# Fitting an antibody to a HEPN domain

How does an antibody grip a surface where acidic side chains lie beside greasy ones? Nonpolar groups gain from burial, while charges that lose their water need a partner in return. Our target, a HEPN domain-containing protein, poses this problem across its helices and loops. All structures and changes in binding here are computational predictions, unconfirmed by measurement.

The target: MKDEVKNWIDSARYDFETAENLFASGRYIYTVFMCHLSLEKMIKAKIEEITGKAPPRSHDLEYLLSIAGLSPDKEAEIFISEISNLSIVTRYPGDFHRMLKDFSKVRTEFILNKTKEIIEWIKKCLTP

The starting antibody Fv: VH: QVQLKQSGAELVRPGASVKLSCKASGYTSKYLVINWLKKRPGQGLEWIARIVIGDGEVYYNENFKDKATLTAEKSSSNVYMQLSSLTSEDSAVYFCARPGQHGPSEGNYYLYVWGTGTTVTVSS VL: DIVMTQSQKFMSTSGGDRVSITCKTSQNLSNFVAWFQQKPGQSPKLLIYSASNRHTGVSDRFTGSGSGTEFIFTISYAQSEDLADYFCHQNVGLPFTFGAGTKLELK

Computed backbone of the complex, before any changes:
Amino acid sequence: MKDEVKNWIDSARYDFETAENLFASGRYIYTVFMCHLSLEKMIKAKIEEITGKAPPRSHDLEYLLSIAGLSPDKEAEIFISEISNLSIVTRYPGDFHRMLKDFSKVRTEFILNKTKEIIEWIKKCLTP
Amino acid sequence: QVQLKQSGAELVRPGASVKLSCKASGYTSKYLVINWLKKRPGQGLEWIARIVIGDGEVYYNENFKDKATLTAEKSSSNVYMQLSSLTSEDSAVYFCARPGQHGPSEGNYYLYVWGTGTTVTVSS
Amino acid sequence: DIVMTQSQKFMSTSGGDRVSITCKTSQNLSNFVAWFQQKPGQSPKLLIYSASNRHTGVSDRFTGSGSGTEFIFTISYAQSEDLADYFCHQNVGLPFTFGAGTKLELK
Repeated sequence: MKDEVKNWIDSARYDFETAENLFASGRYIYTVFMCHLSLEKMIKAKIEEITGKAPPRSHDLEYLLSIAGLSPDKEAEIFISEISNLSIVTRYPGDFHRMLKDFSKVRTEFILNKTKEIIEWIKKCLTP
Repeated sequence: QVQLKQSGAELVRPGASVKLSCKASGYTSKYLVINWLKKRPGQGLEWIARIVIGDGEVYYNENFKDKATLTAEKSSSNVYMQLSSLTSEDSAVYFCARPGQHGPSEGNYYLYVWGTGTTVTVSS
Repeated sequence: DIVMTQSQKFMSTSGGDRVSITCKTSQNLSNFVAWFQQKPGQSPKLLIYSASNRHTGVSDRFTGSGSGTEFIFTISYAQSEDLADYFCHQNVGLPFTFGAGTKLELK
């Protein structure tokens, strides 16, 4: 495994562990943000492997999956579309209360668990 | 049903250029990656390049960087490959190919869907 | 570039026999090898993906095995419709590469 690919994987793991800690602390908005970022980095690990080049600077998970050559199943495809559509970061106070309502403990725990499943699936798509 | 429709056979002179087309239909993904491949008699398949419909990002095989140019027309879902400075070595069948829309629960994508091929004949 | 080597350029069958084709790779590909069939004038058809998984609609007479650097494609009961070129393919790294192919012929 190339050092660049391993670096993406290690960084993604760090971000997912951060998501787990934020979930345990009840910080659900940023749990979901860190889930999205960890998925992005895992997909970028695959892009680096297949292309041998630095991944695009995109945050669009569907685009990155296409570049990576990853073919998620139907359930995973639906989840990735959902997390991609979530407004995870707001810079304006008016959106904050809407985000609090949107990210319940139950929904956030589902997102955290599904993110872990997809990370493990992407790891299985990488060569040793 | 996902389909790839390729343009018809081409008879061209050495030194000319030709532009081949591949139209994708029946897909629902926002981004679609189209690969181009070359097949000569008695030789294995060669991967030329791939292009992402959606943003036009192209990845070339180094051996074809000076031969092939890929473009895409997002509105019509057409992908084009222009072959330049044609020689007899460019006489081949050219395929476009892509993965299926969805993969199994685990796996990298594989080229499940192929166009019928476009024969290019370079003759004097 | 990842080299895919099929040392057998031709294989012969008298019908009903078992045929095996080997693909060796220049690096460890885990199970990320596919097998294709191509008949004259036709597009390649995917038969096996991820080393051992049959694509939808592919006869169970076709099997794949191996991992790492050596992969084997087997036809358990060769039939006249199986007369074709067979080649391995890797999708791990660009440029994607293919074996040179093995032509299955009638004795």

Numbering runs sequentially along each chain. Binder residues carry HC or LC, for heavy or light chain; unprefixed residues are the target's. Each mutant is compared with the baseline, the best design so far.

At the start, HC Tyr31 hydrogen-bonds to Asp60 and lies against Glu62 and Tyr63, while HC Arg50 bonds to the Ile67 backbone. LC Leu94 and LC Phe96 cover Ile50, and LC Phe32 rests on Cys125, Leu126 and Thr127.

## The CDR-H3 and CDR-H2 loops

Is it fair to say that a mutant with HC Q101H, HC P104L and LC N91W outperforms the baseline? No, it is predicted to bind far worse. The original residues, in CDR-H3 and CDR-L3, only graze Glu77, Asp73 and Ile50, respectively. The mutant has no reliable modelled pose, so we cannot trace the loss to any one swap.

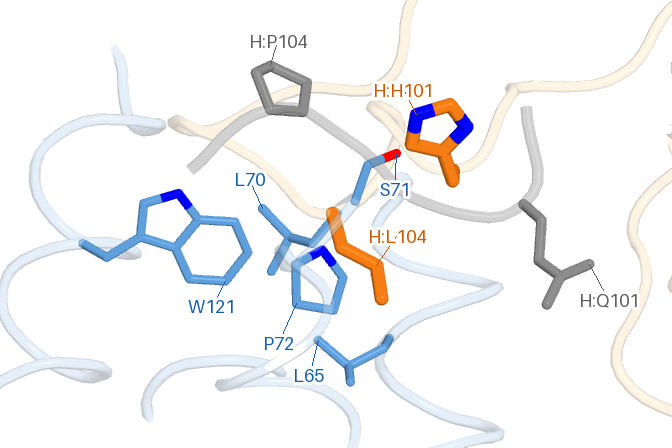
HC P104L and HC Q101H laid onto the baseline's pose near Pro72 and Trp121, with old side chains gray, new ones orange and target residues blue. Here and below, any dashes link polar atoms that lie close in one sampled model; only those that persist from model to model count as bonds in the text.

Does combining HC R50N, HC D55R and HC Y109S make a stronger binder? No, predicted binding is about the same. In CDR-H2, HC Asn50 gives up the bond to Ile67's backbone. HC Arg55 trades aspartate's hydrogen bond with Tyr63 for a salt bridge to Asp60, while HC Ser109, like the tyrosine, merely brushes Gly69. Gains and losses may cancel.

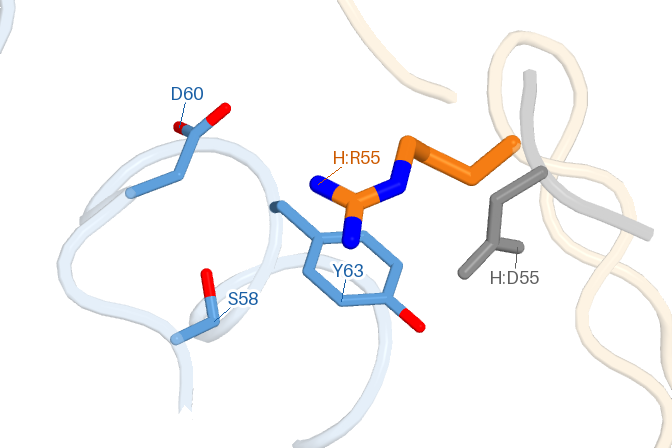
HC D55R with Ser58, Asp60 and Tyr63.

If you tried HC G103Q, HC Y109W and LC L94V, what would you anticipate? The prediction is a steep decline. HC Trp109 gains contact with Ile50 and Gly69, including a backbone hydrogen bond to the latter. But HC Gln103 loses glycine's light touch on Ser71 through Asp73, and the shorter LC Val94 stops packing against Ile50, though its backbone bond survives. Lost loop flexibility or lost nonpolar cover could be responsible.

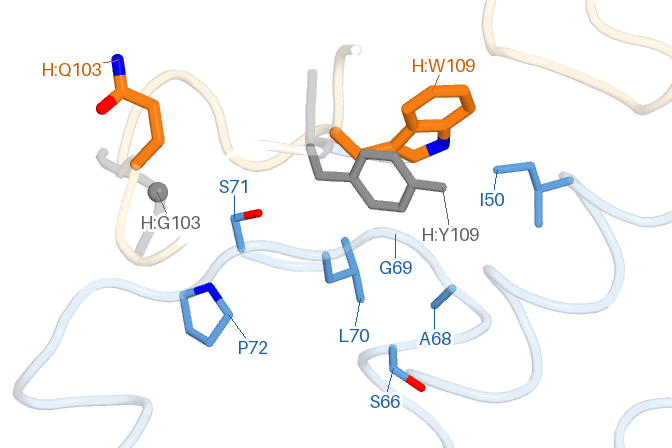
HC Y109W and HC G103Q with Ile50 and the stretch from Ser66 to Pro72.

## Around Tyr63, Ile67 and Ile50

Can we say that HC V52S beats the baseline? No, it falls far behind in predicted binding. This CDR-H2 valine sits against the ring of Tyr63, and with serine no dependable pose emerges. Because the swap comes alone, we can infer that a small polar group is a poor substitute for valine's branched hydrocarbon here.

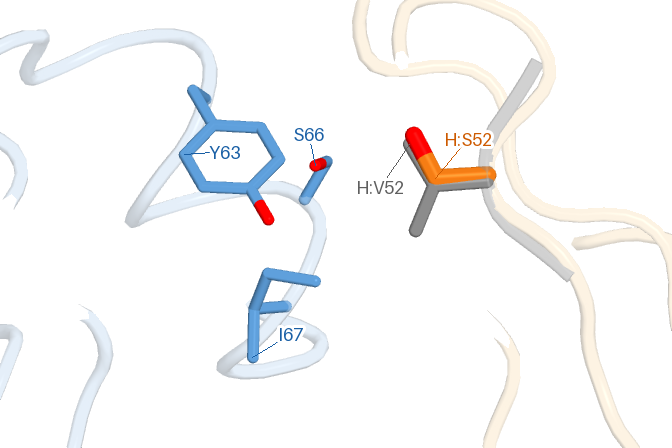
HC V52S laid onto the baseline's pose beside Tyr63, Ser66 and Ile67.

Is the mutant with HC V33L, HC N108D and LC L94I a tighter binder? No, it is modelled as much weaker. In CDR-H1, HC Leu33 meets Gly69 where valine met Ser66, and HC Tyr31 leaves Asp60 and Tyr63 for Pro72 and Glu77. HC Asp108 loses a faint contact with Cys125, and LC Ile94 keeps Ile50 but releases Thr51. The displaced tyrosine suggests that the heavy chain has shifted out of register.

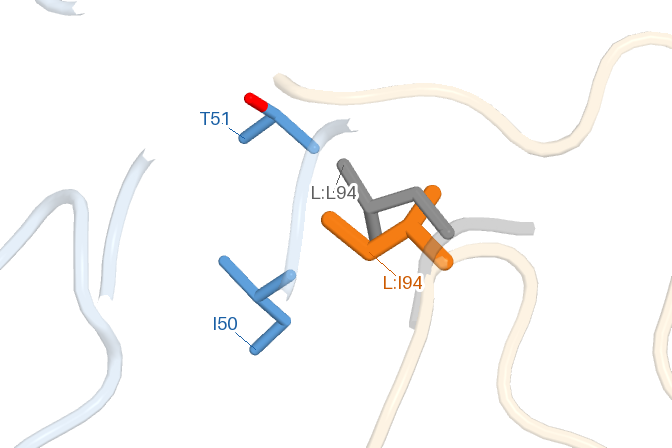
LC L94I with Ile50 and Thr51.

What would you expect from HC Y59H? Essentially no change is predicted. The CDR-H2 tyrosine spans Thr51 and Ile67, whereas histidine reaches only Ile67. A smaller ring apparently suffices, so the baseline keeps its tyrosine for want of any gain.

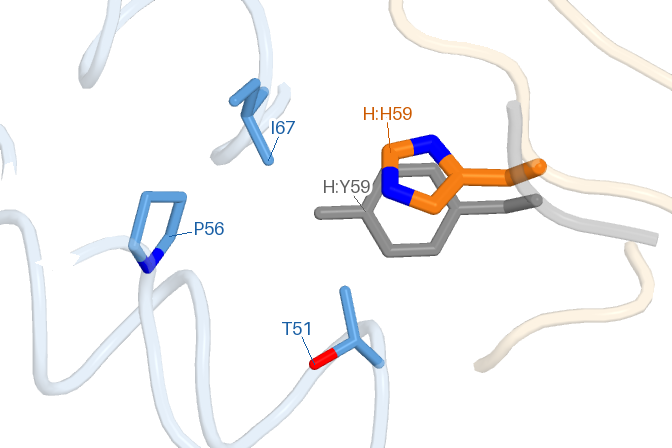
HC Y59H with Thr51, Pro56 and Ile67.

## CDR-L1 and the target's C-terminal end

Would it be accurate to say that LC L29N improves on the baseline? No, its computed binding is weaker. Neither residue keeps steady contact with the target, so the interface offers no explanation. The leucine may support CDR-L1 from within.

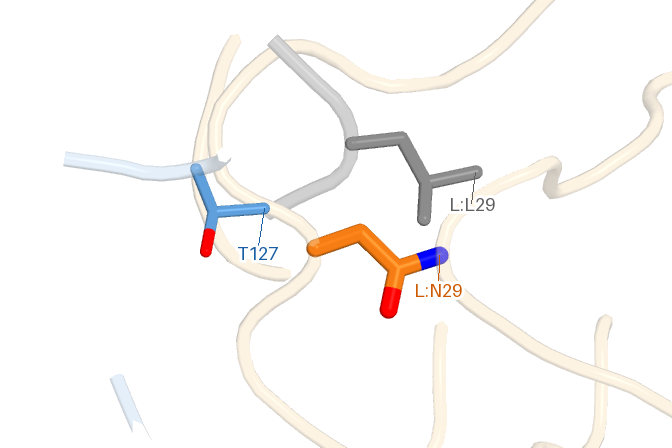
LC L29N with Thr127.

Do HC P104L, HC Y109P and LC F32L give a stronger binder? Yes, by prediction, and this mutant becomes the baseline. Where proline only grazed Asp73, HC Leu104 nestles against Ala76, Glu117 and Trp121, a good match for a nonpolar side chain. HC Gln101 also gains a hydrogen bond to Glu77. HC Pro109 has no steady partner, and LC Leu32 keeps Leu126 and Thr127 but drops Cys125.

The new packing is a plausible source of the gain. Yet HC P104L also appeared in our first mutant, so its companions evidently matter.

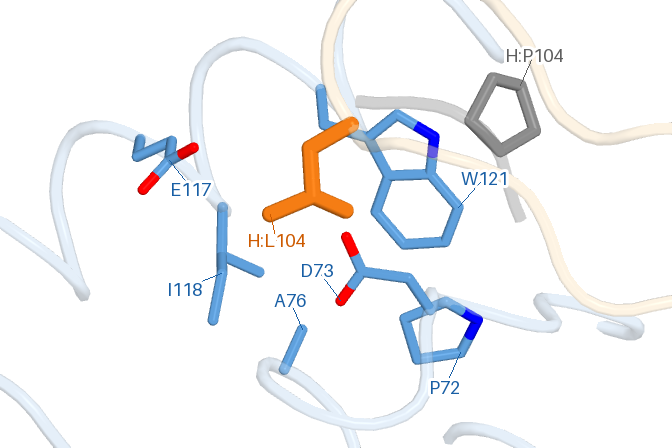
HC P104L with Ala76, Glu117 and Trp121, the earlier binder laid onto the mutant's pose.

## The charged edges of the site

Suppose you make HC D55G: what happens to binding? It is predicted to improve, and the swap joins the baseline. Aspartate leaned on Tyr63 and hydrogen-bonded to it; glycine hardly reaches it. HC Glu57 takes over the hydrogen bond, and HC Lys30 moves its salt bridge from Asp60 to Glu62, although the HC Gln101 bond to Glu77 disappears. Removing a negative charge near an acidic patch may help, as may glycine's freedom in a turn.

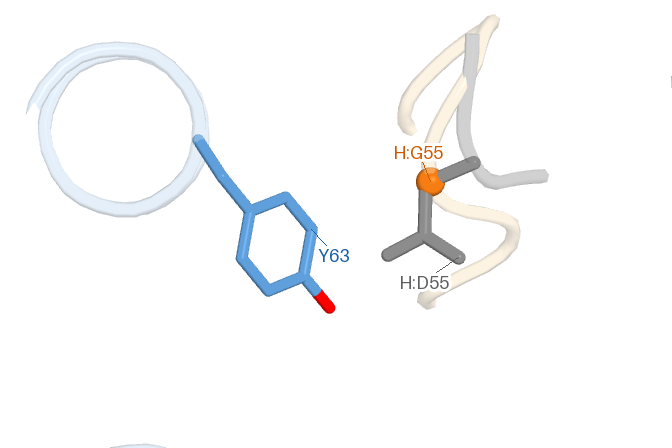
HC D55G beside Tyr63.

Is it true that HC S105D outperforms this baseline? No, the two are predicted to be on par, and serine stays. An acid in CDR-H3 might pair with Lys124, but aspartate, like serine, only skims it. A nearby opposite charge does not guarantee a salt bridge.

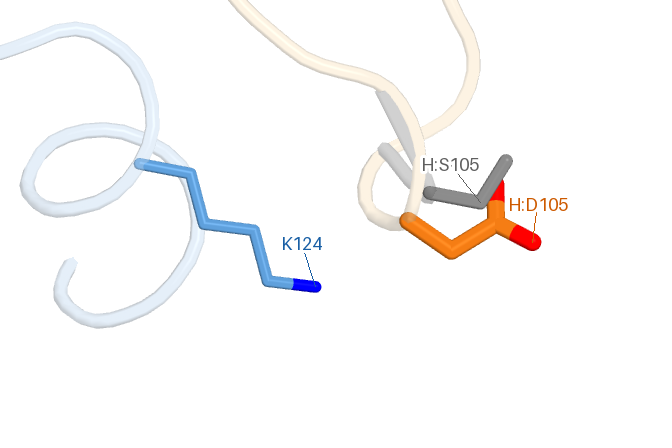
HC S105D beside Lys124.

Does the mutant with HC P109K, LC L29P and LC G93R bind more strongly? No, it is expected to bind more weakly. HC Pro109 has by now settled against Leu70, and lysine loses that contact. LC Arg93 reaches Ile50, which glycine only brushed, but forms no salt bridge with nearby Glu49. LC Pro29 remains marginal to Thr127, though it removes the leucine whose replacement was costly before.

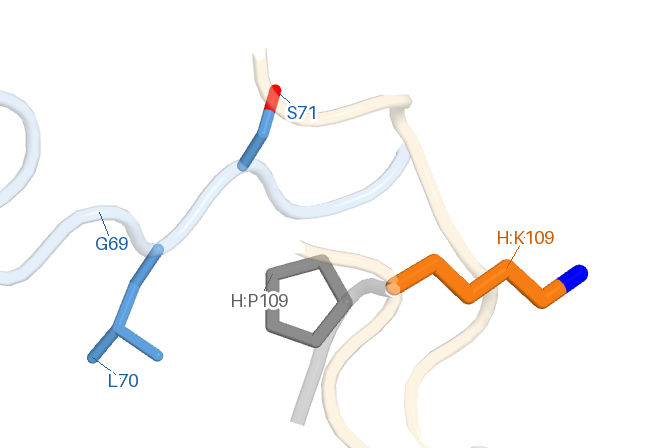
HC P109K with Gly69, Leu70 and Ser71.

## From Leu70 across to Trp121

What outcome would you anticipate from HC E106N, HC P109W and LC G93F? The prediction is an improvement, and all three swaps enter the baseline. HC Trp109 leaves proline's partner Leu70 and spreads over Trp121, Lys124 and Cys125, while HC His102 gains contact with Leu70 and Ser71. LC Phe93 lies against Glu49 and Thr127. HC Asn106 sheds a charge but, like glutamate, has no steady contact.

Broad rings probably bury more surface, though no swap is isolated. Recall that HC Trp109 faced Ile50 and Gly69 in an earlier, poorer mutant: its setting seems to matter.

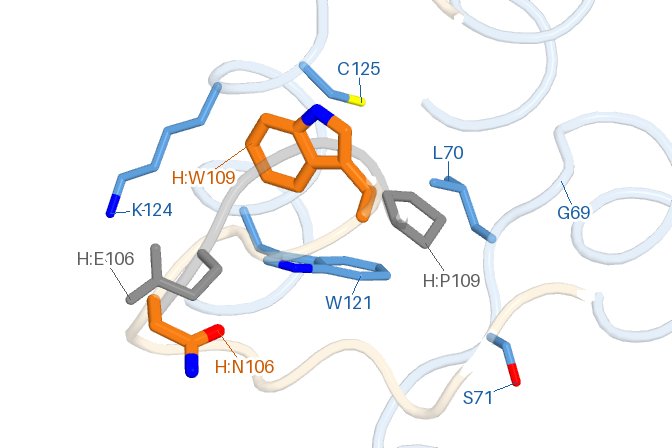
HC P109W and HC E106N with Leu70, Trp121, Lys124 and Cys125.

Can we claim that HC V33T, HC H102R and LC L32V surpass the baseline? No, predicted binding drops sharply. HC His102 fits against Leu70, Ser71 and Trp121, with backbone hydrogen bonds to Ser71 and Asp73; arginine merely grazes Pro72. LC Val32 lets go of Cys125 and Thr127, both held by leucine in this baseline. HC Thr33 adds a bond to the Ser66 backbone, apparently too little to compensate.

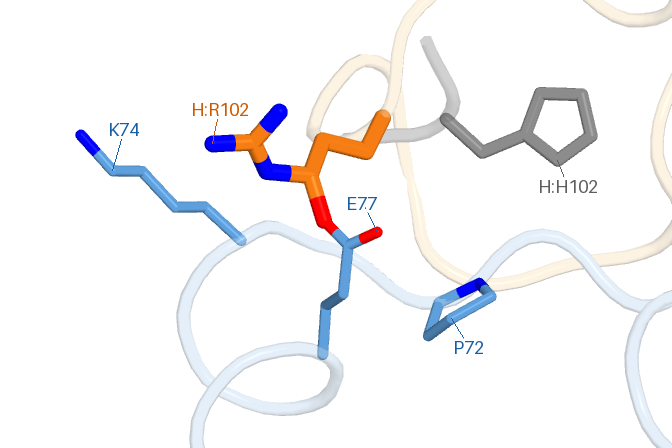
HC H102R with Pro72, Lys74 and Glu77, the earlier binder laid onto the mutant's pose.

Is a mutant carrying HC V33R, HC L104F and LC V92A a stronger binder? No, it is computed to be far weaker, and its pose is uncertain. In the baseline, HC Val33 lies close to Ser66 and Gly69, HC Leu104 fills the space by Trp121, and LC Val92 touches Glu49. Arginine or phenylalanine could crowd these sites, but that is conjecture.

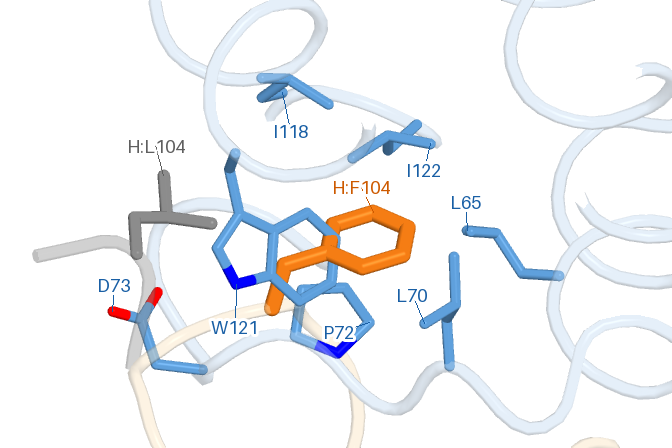
HC L104F laid onto the baseline's pose among Leu70, Pro72, Ile118 and Trp121.

## Along the stretch from Asp60 to Asp73

If you introduced HC Y31R, HC R98E and HC G103I, how would binding respond? A large decline is predicted. Arginine might seem suited to Asp60 and Glu62, yet HC Arg31 loses tyrosine's hydrogen bond and close packing. HC Glu98 loses a slight contact with Ser71, and HC Ile103 lacks glycine's backbone bond to Trp121. Both CDR-H1 and CDR-H3 thus give up anchors.

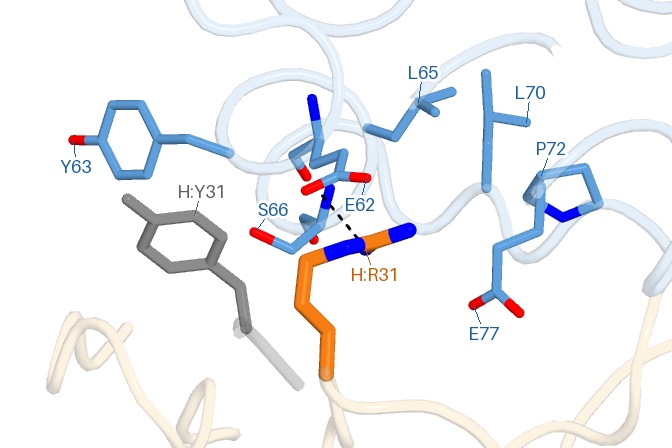
HC Y31R with Glu62, Tyr63 and Ser66.

Is it fair to rank HC K30H, HC P99M and LC L94H above the baseline? No, the mutant is predicted to underperform. HC His30 stays on the fringe of Glu62, and LC His94 preserves leucine's contacts with Ile50 and Thr51. HC Met99, however, loses proline's contact with Gly69, and HC His102 slips from Leu70 and Asp73. The proline may hold CDR-H3 in shape.

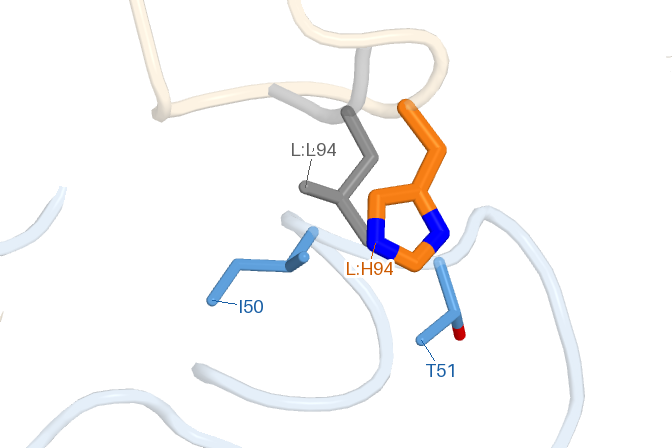
LC L94H with Ile50 and Thr51.

Do HC V33A, HC G55R and HC L104D strengthen binding? No, the prediction is much weaker binding, with no trustworthy pose. Alanine shrinks the side chain near Ser66, and arginine adds bulk near Tyr63, although an earlier mutant tolerated it. Aspartate would bring a charge to leucine's largely nonpolar niche beside acidic Glu117, making it a likely but unproven culprit.

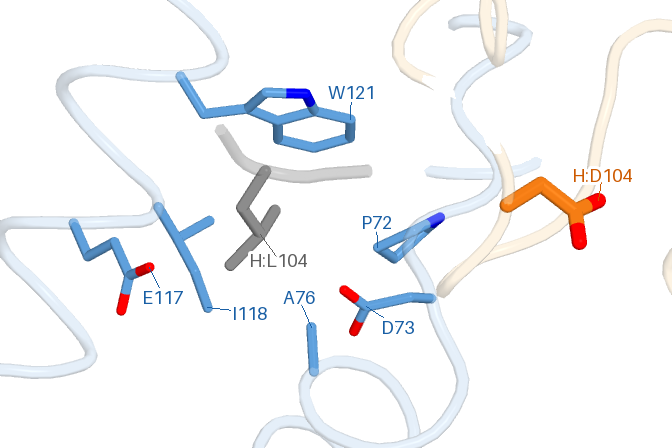
HC L104D laid onto the baseline's pose near Ala76, Glu117 and Trp121.

## What this target asks of a binder

The best design carries HC D55G, HC P104L, HC E106N, HC Y109W, LC F32L and LC G93F. It is predicted to bind far better than the start, with a confidently modelled interface.

Its sequence: VH: QVQLKQSGAELVRPGASVKLSCKASGYTSKYLVINWLKKRPGQGLEWIARIVIGGGEVYYNENFKDKATLTAEKSSSNVYMQLSSLTSEDSAVYFCARPGQHGLSNGNWYLYVWGTGTTVTVSS VL: DIVMTQSQKFMSTSGGDRVSITCKTSQNLSNLVAWFQQKPGQSPKLLIYSASNRHTGVSDRFTGSGSGTEFIFTISYAQSEDLADYFCHQNVFLPFTFGAGTKLELK

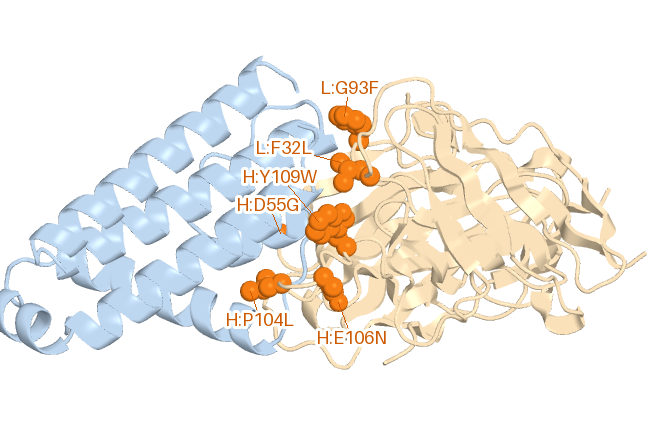
The whole final complex, with the target pale blue, the binder pale orange and side chains that differ from the start as orange spheres.

The predictions favor nonpolar cover around Trp121 from HC Leu104 and HC Trp109, with HC Pro99, HC His102 and HC Gly103 fitting CDR-H3 to the Gly69–Asp73 loop and Trp121. Along Asp60 to Ile67, they favor a hydrogen-bonding ring at HC Tyr31, nonpolar HC Val52, glycine at HC position 55, and tyrosine or histidine at HC position 59. The light chain supplies hydrophobic side chains: LC Leu94 and LC Phe96 on Ile50, and LC Leu32 and LC Phe93 by Thr127.

The clearest things to avoid are serine at HC position 52 and asparagine at LC position 29, each tested alone. Every mutant replacing HC Val33, HC Gly103 or LC Leu94 also loses predicted binding, though always alongside other swaps. Adding a charge simply because the target has an opposite one nearby brings no predicted gain in these mutants; the models favor close nonpolar fit and preserved backbone hydrogen bonds.